A phenylalanine near the C-terminal end of the target offers a binder a broad aromatic surface on which to rest. The target is RuvC from Herpetosiphon, a resolvase that cleaves Holliday junctions in DNA, and the binder is a helical miniprotein of 77 residues. All structures here are computed, and every effect described rests on how a predictive model rates the interface, not on measurement.

Target sequence: MILALDISAANLGMVVFERATARVVEHAHLDLDARRCTPKQRIILAVQSCQQWLRDYPKLVECVINAPLPKTQPADLIACQRIVGALIGLIYGTGLPVTEISLATAKRQLIGHQYTDRASLMLAAAMYFDADYSEYEASALALIVGYNQELFKRNKQQVADMRHFALLKA

Starting binder sequence: SAQTDFIIRKARHILRVLEQIFADDGPEGLSPDSLEYVRQAAQIVIDGFNAVEASEADKAEFNSLLRRVRGYLRAAE

That phenylalanine, the target's Phe165, lies on a helix with Met162 and Ala166. A second target helix presents Arg118, Met122, Leu123, Ala126 and Met127, and leads into a loop bearing Asp130 and Asp132. The binder lays its first two helices across this surface. Target residues at the site are all numbered above 100, so lower numbers belong to the binder. Each round is compared with the parent, the best design up to that point.

## Round 1: positions 3 and 14

The binder's first helix receives methionine in place of Gln3 and valine in place of Ile14. Gln3 rests on the target's Phe165, while Ile14 lies against Leu123, Ala126 and Met127. The pair is predicted to be helpful, and this design becomes the parent.

Met3 keeps Phe165 and also reaches Asp161 and Met162, whereas the shorter Val14 lets go of Leu123. A flexible, nonpolar side chain plausibly suits the methionine and phenylalanine of this patch better than an amide does, although this round alone cannot divide the credit.

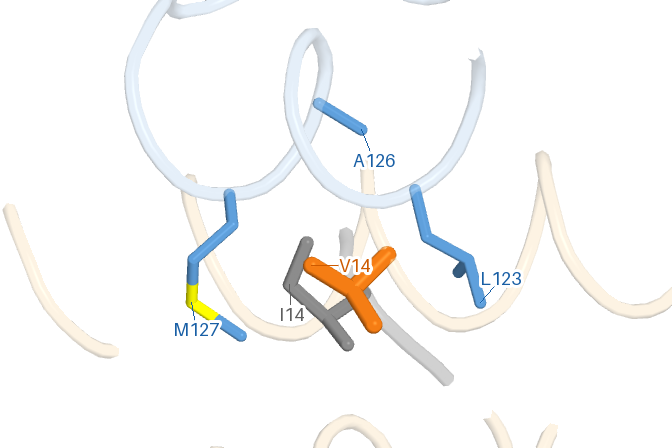
Valine (orange) in place of the binder's Ile14 (gray), with the target's Leu123, Ala126 and Met127 in blue. The close-ups each come from a single predicted structure, whose polar contacts are dashed; the text goes by what most predictions agree on, which may be fewer bonds.

## Round 2: position 17

Glutamate is tried in place of Val17, a first-helix residue that touches the target's Met122, Leu123, Ala126 and Asp132. The substitution is predicted to be very harmful.

Glu17 still meets the nonpolar residues, but its carboxylate sits close to that of Asp132. Repulsion between like charges, together with the cost of pressing a charge against a hydrophobic surface, probably explains the loss.

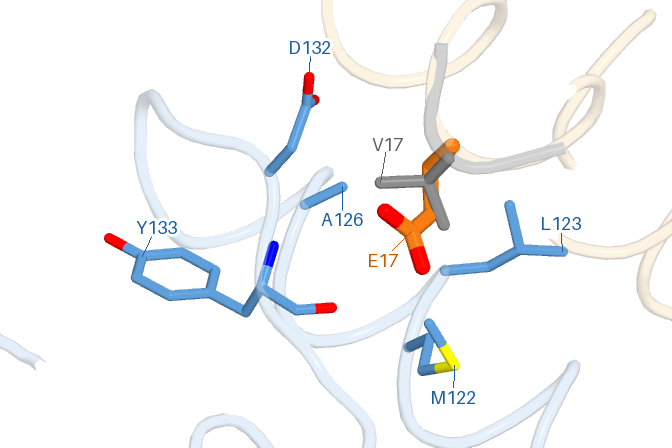
Glutamate in place of Val17, with the target's Met122, Leu123, Ala126, Asp132 and Tyr133.

## Round 3: position 25

At the end of the first helix, threonine goes in place of Asp25, which forms a salt bridge with the target's Arg118. The change is predicted to be harmless, but it offers no gain and the parent stays.

Thr25 hydrogen-bonds to the same arginine. A neutral polar partner seems sufficient here, perhaps because the binder's Asp24 still supplies a negative charge.

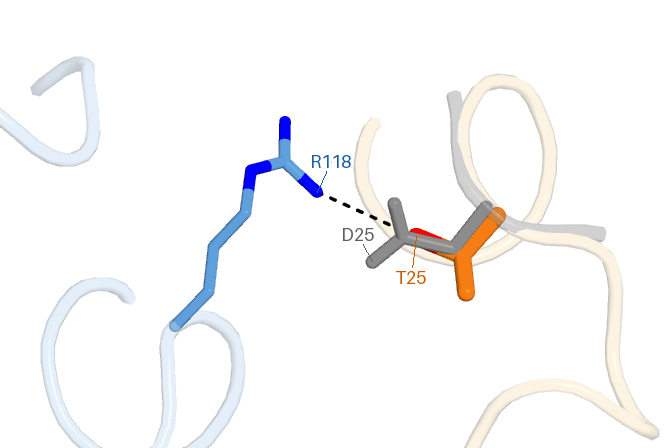
Threonine in place of Asp25, beside the target's Arg118.

## Round 4: positions 24 and 52

This round puts asparagine in place of Asp24 and glycine in place of Val52. Asp24 lies against the target's Arg118 in a salt bridge, and Val52, in the loop after the second helix, rests on Phe165. Together they are predicted to be severely harmful.

Both new residues only graze their former partners. Asparagine lacks the charge, and glycine has no side chain with which to cover the aromatic ring. The two ends of the interface loosen at once, and either could account for the result.

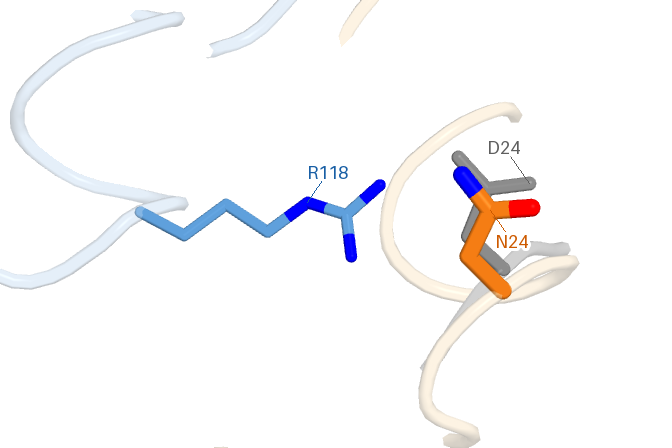
Asparagine in place of Asp24, with the target's Arg118.

## Round 5: positions 18 and 37

Isoleucine is introduced in place of Leu18, and phenylalanine in place of Tyr37. Leu18 touches the target's Leu123. Tyr37, on the second helix, lies among Ile111, His113, Ser120 and Leu123 and hydrogen-bonds to the backbone of Ile111. The combination is predicted to be neutral and is not kept.

Ile18 maintains the contact with Leu123. Phe37 gives up the hydrogen bond but retains the ring's neighbours and adds Ala124, which suggests that the tyrosine hydroxyl is dispensable.

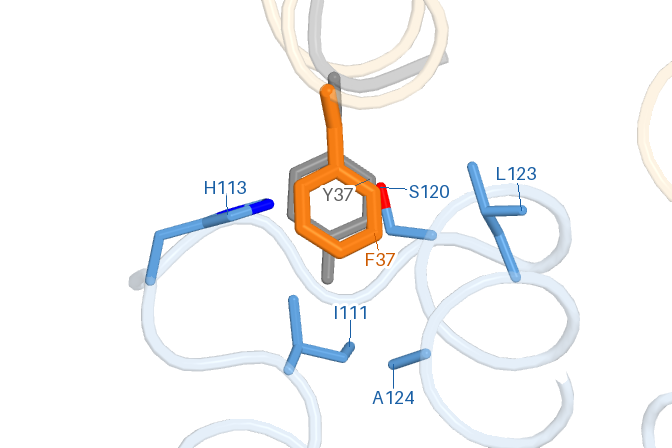
Phenylalanine in place of Tyr37, among the target's Ile111, His113, Ser120, Leu123 and Ala124.

## Round 6: position 18

The next variant has phenylalanine in place of Leu18, again at the contact with the target's Leu123. It too is predicted to be harmless, without displacing the parent.

Phe18 stays on Leu123, which gains the binder's Ile21 as a neighbour and loses Tyr37. The larger side chain appears to redistribute the packing without improving it.

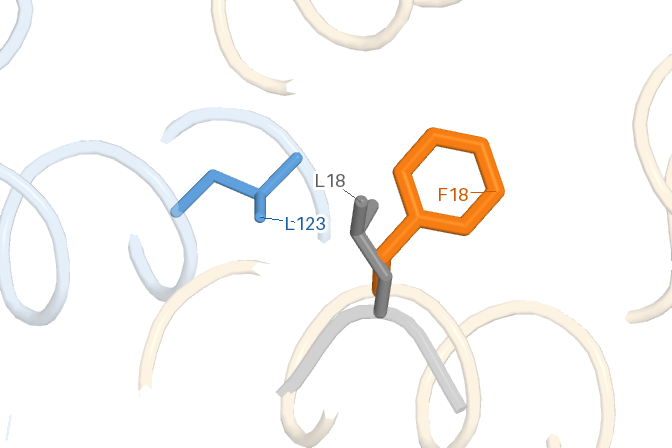
Phenylalanine in place of Leu18, next to the target's Leu123.

## Round 7: positions 37 and 48

The second helix takes lysine in place of Tyr37 and alanine in place of Gly48. The tyrosine spans the target's Ile111, His113, Ser120 and Leu123, while the glycine hardly reaches Ala166. The pair is predicted to make little difference, so the parent remains.

Lys37 retains only His113, and the new methyl group of Ala48 meets Met162. Either the aromatic ring matters less than its broad footprint suggests, or alanine, which also favours a helix, makes up for its loss.

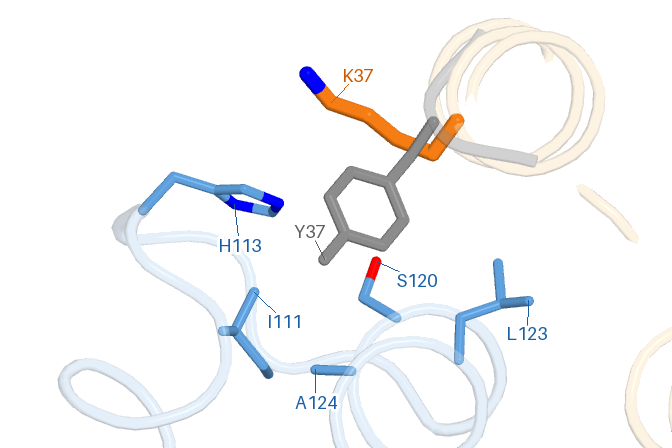
Lysine in place of Tyr37, with the target's Ile111, His113, Ser120, Leu123 and Ala124.

## Round 8: positions 3 and 9

Aspartate in place of Met3 is combined with tyrosine in place of Arg9. Met3 covers the target's Asp161, Met162 and Phe165, and Arg9 forms a salt bridge with Asp130. This design's substitutions are predicted to be harmful.

Asp3 finds no lasting partner, as might be expected of a short acid facing a largely nonpolar patch with an aspartate of its own. Tyr9 exchanges the salt bridge for a hydrogen bond to the backbone of Asp130. Both changes may contribute.

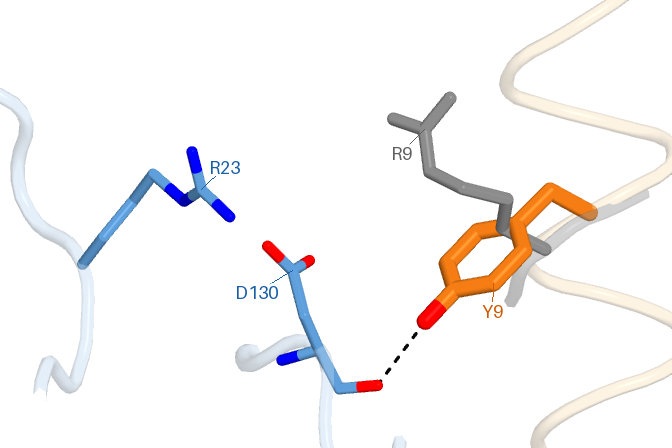
Tyrosine in place of Arg9, with the target's Arg23 and Asp130.

## Round 9: positions 6 and 13

Here the first helix carries tryptophan in place of Phe6 and isoleucine in place of His13. Phe6 lies against the target's Gln158 and Met162, while His13 touches Ala131 and hydrogen-bonds to Asp132. The predicted effect is strongly harmful.

The binder shifts on the target. Trp6 moves to Phe165 and Ala166, Ile13 meets Ala126 and Asp130, and the binder's Met3 and Ile7 both leave Met162. The bulky indole may not fit where the phenyl ring sits, but the round does not separate the two substitutions.

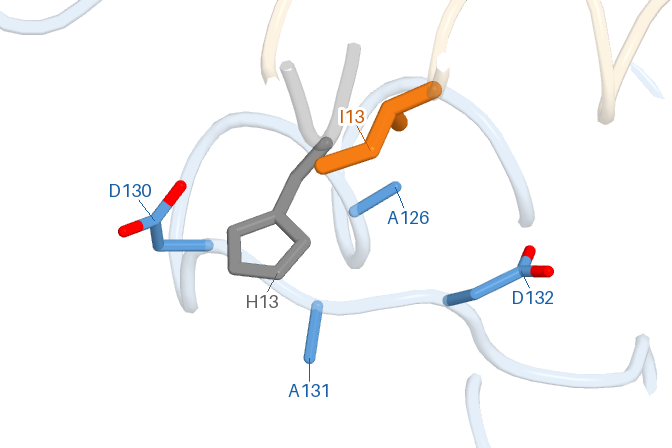
Isoleucine in place of His13, with the target's Ala126, Asp130, Ala131 and Asp132.

## Round 10: positions 16 and 45

The substitutions are alanine in place of Arg16, which in the parent forms a salt bridge with the target's Asp132, and lysine in place of Val45, which rests on Met127 from the second helix. They are predicted to be very harmful.

The binder can no longer be placed on the target with confidence, so there are no new contacts to interpret. Forcing a charge into the nonpolar contact with Met127 is a plausible cause, though the missing salt bridge could add to it.

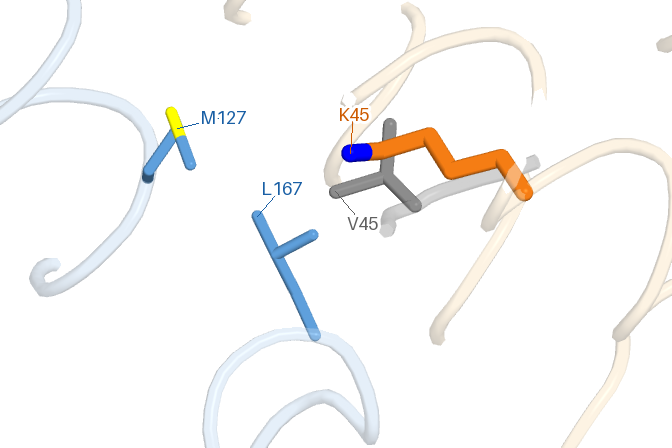
Lysine in place of Val45, with the target's Met127 and Leu167.

## Round 11: positions 6 and 16

Leucine in place of Phe6 accompanies valine in place of Arg16. The phenylalanine touches the target's Gln158 and Met162, and the arginine pairs with Asp132. These changes are predicted to be harmless, though they are not adopted.

Leu6 keeps only Gln158, and Val16 touches Asp132 with no charge to offer. That the salt bridge can be spared here points toward Lys45 as the larger problem in round 10.

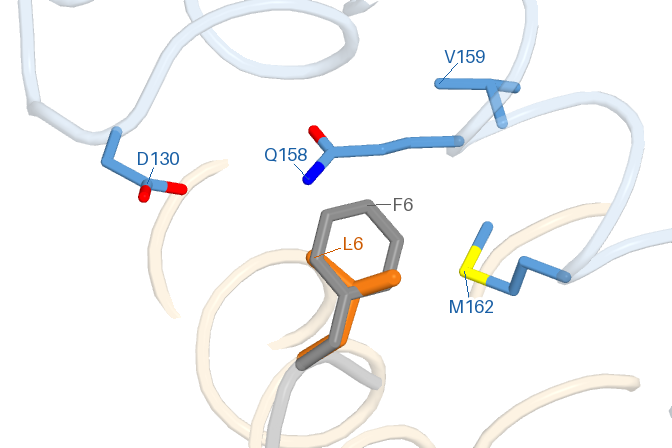
Leucine in place of Phe6, with the target's Asp130, Gln158, Val159 and Met162.

## Round 12: position 14

Isoleucine returns in place of Val14, which touches the target's Ala126 and Met127. The reversal is predicted to be neutral, and valine stays.

Ile14 recovers the contact with Leu123 to no evident benefit. Because this variant differs from the start only by Met3, it indicates that the methionine supplies the gain of round 1.

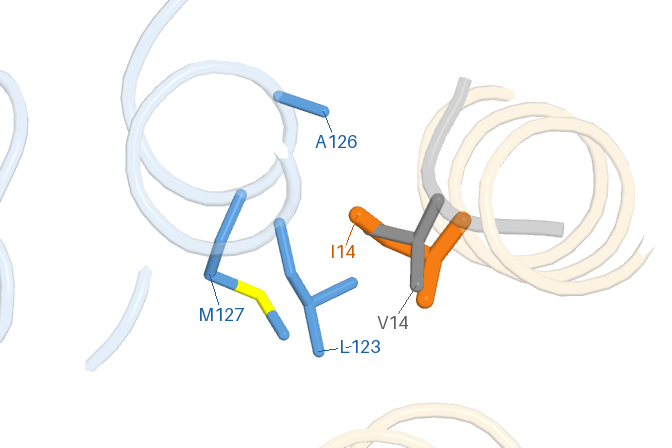
Isoleucine in place of Val14, against the target's Leu123, Ala126 and Met127.

## Round 13: positions 37 and 51

Phenylalanine in place of Tyr37 is now paired with asparagine in place of Ala51. Tyr37 hydrogen-bonds to the target's Ile111 backbone and lies along His113, Ser120 and Leu123. Ala51, at the end of the second helix, nestles among Phe165, Ala166 and Lys169. The pairing is predicted to be highly harmful.

Phe37 loses Ile111 and gains Ala124. Asn51 keeps the alanine's neighbours and even adds a hydrogen bond to the backbone of Ala166, so its contacts do not explain the decline. Since Phe37 is tolerated in round 5, suspicion nevertheless falls on the larger, polar residue at position 51.

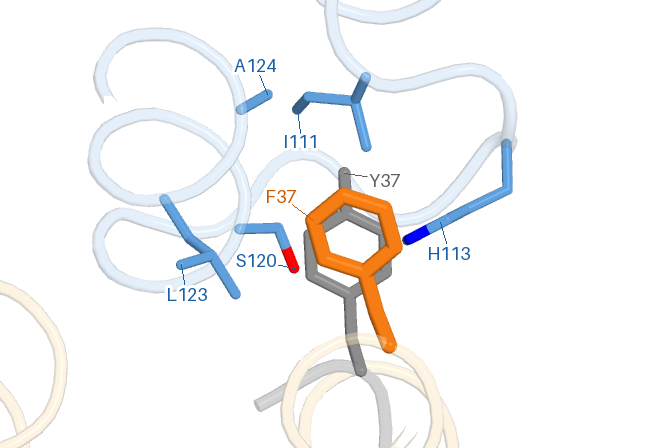
Phenylalanine in place of Tyr37, shown with the target's Ile111, His113, Ser120, Leu123 and Ala124.

## Round 14: position 51

Aspartate alone is tested in place of Ala51, at the same meeting point of the target's Phe165, Ala166 and Lys169. By itself, this substitution is predicted to be severely harmful.

Asp51 loses Phe165 and, although it touches Lys169, forms no salt bridge with it. Taken with the asparagine variant, this suggests that the helices approach too closely here to accommodate a larger polar group.

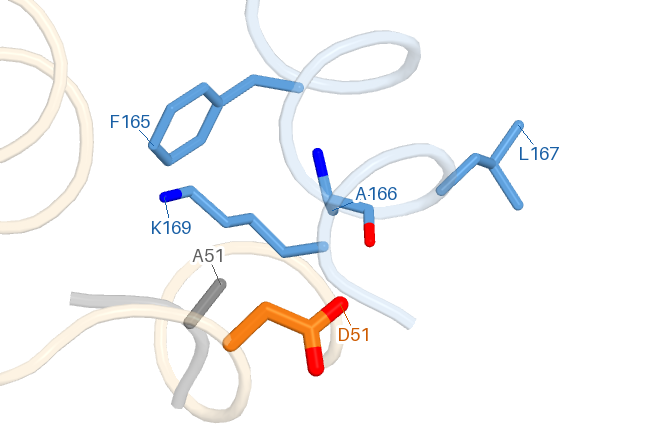
Aspartate in place of Ala51, with the target's Phe165, Ala166, Leu167 and Lys169.

## Round 15: position 13

Isoleucine in place of His13 is examined on its own. The histidine touches the target's Ala131 and hydrogen-bonds to Asp132. The substitution is predicted to be helpful and is carried forward.

Ile13 lies against Ala126, Asp130 and Ala131, where the target's helix runs into the loop. Nonpolar packing on the alanines apparently outweighs the lost hydrogen bond. The result also implicates Trp6, alone or in combination with Ile13, in the decline of round 9.

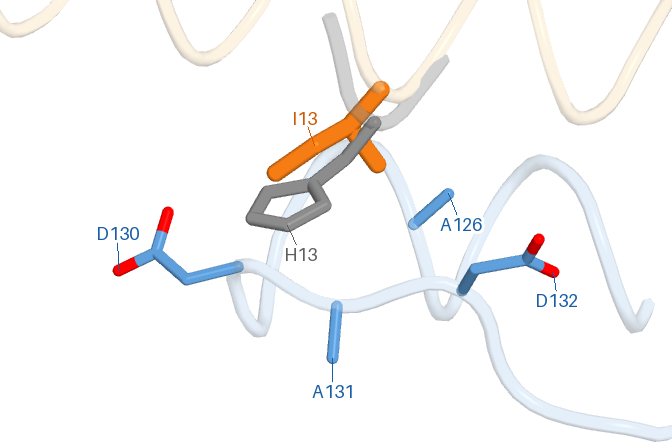
Isoleucine in place of His13, beside the target's Ala126, Asp130, Ala131 and Asp132.

## The resulting design and its site

The best design overall is that of round 15, which differs from the start by Met3, Ile13 and Val14. It is predicted to be far better than the starting binder, and its interface is modelled with confidence.

Final binder sequence: SAMTDFIIRKARIVLRVLEQIFADDGPEGLSPDSLEYVRQAAQIVIDGFNAVEASEADKAEFNSLLRRVRGYLRAAE

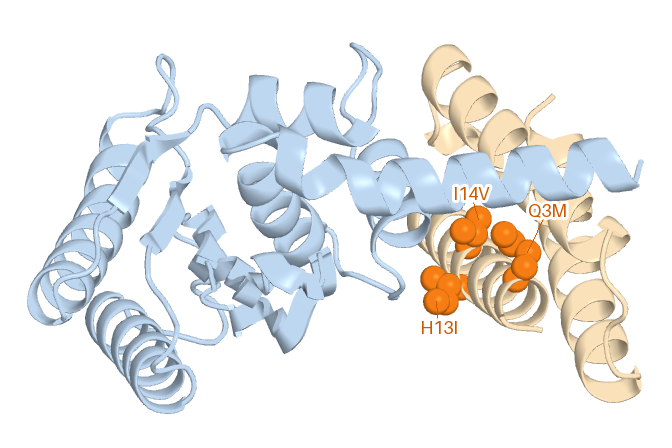
The final complex, with the target in pale blue, the binder in pale orange and the side chains that differ from the start as orange spheres.

The predictions favour a mainly nonpolar binder face. Around the target's Met162 and Phe165, they favour methionine at binder position 3 and a small alanine at 51, with Ile7 and Val52 completing the cover. Along the target helix from Met122 to Met127, they favour isoleucine at 13 and uncharged, hydrophobic residues at 17 and probably 45. Positions 14 and 18 accept each hydrophobic residue tried, and 16, 25 and 37 also show latitude. At the rim, the best model pairs Arg9 and Lys10 with the target's Asp130, and Asp24 and Asp25 with Arg118, though only the charge at 25 is tested alone, and it appears dispensable.

The clearest things to avoid, according to the predictions, are an acid at 17, beside the target's Asp132, and a larger polar residue at 51. Evidence from paired substitutions also argues against tryptophan at 6, lysine at 45, aspartate at 3 with tyrosine at 9, and giving up Asp24 and Val52 together.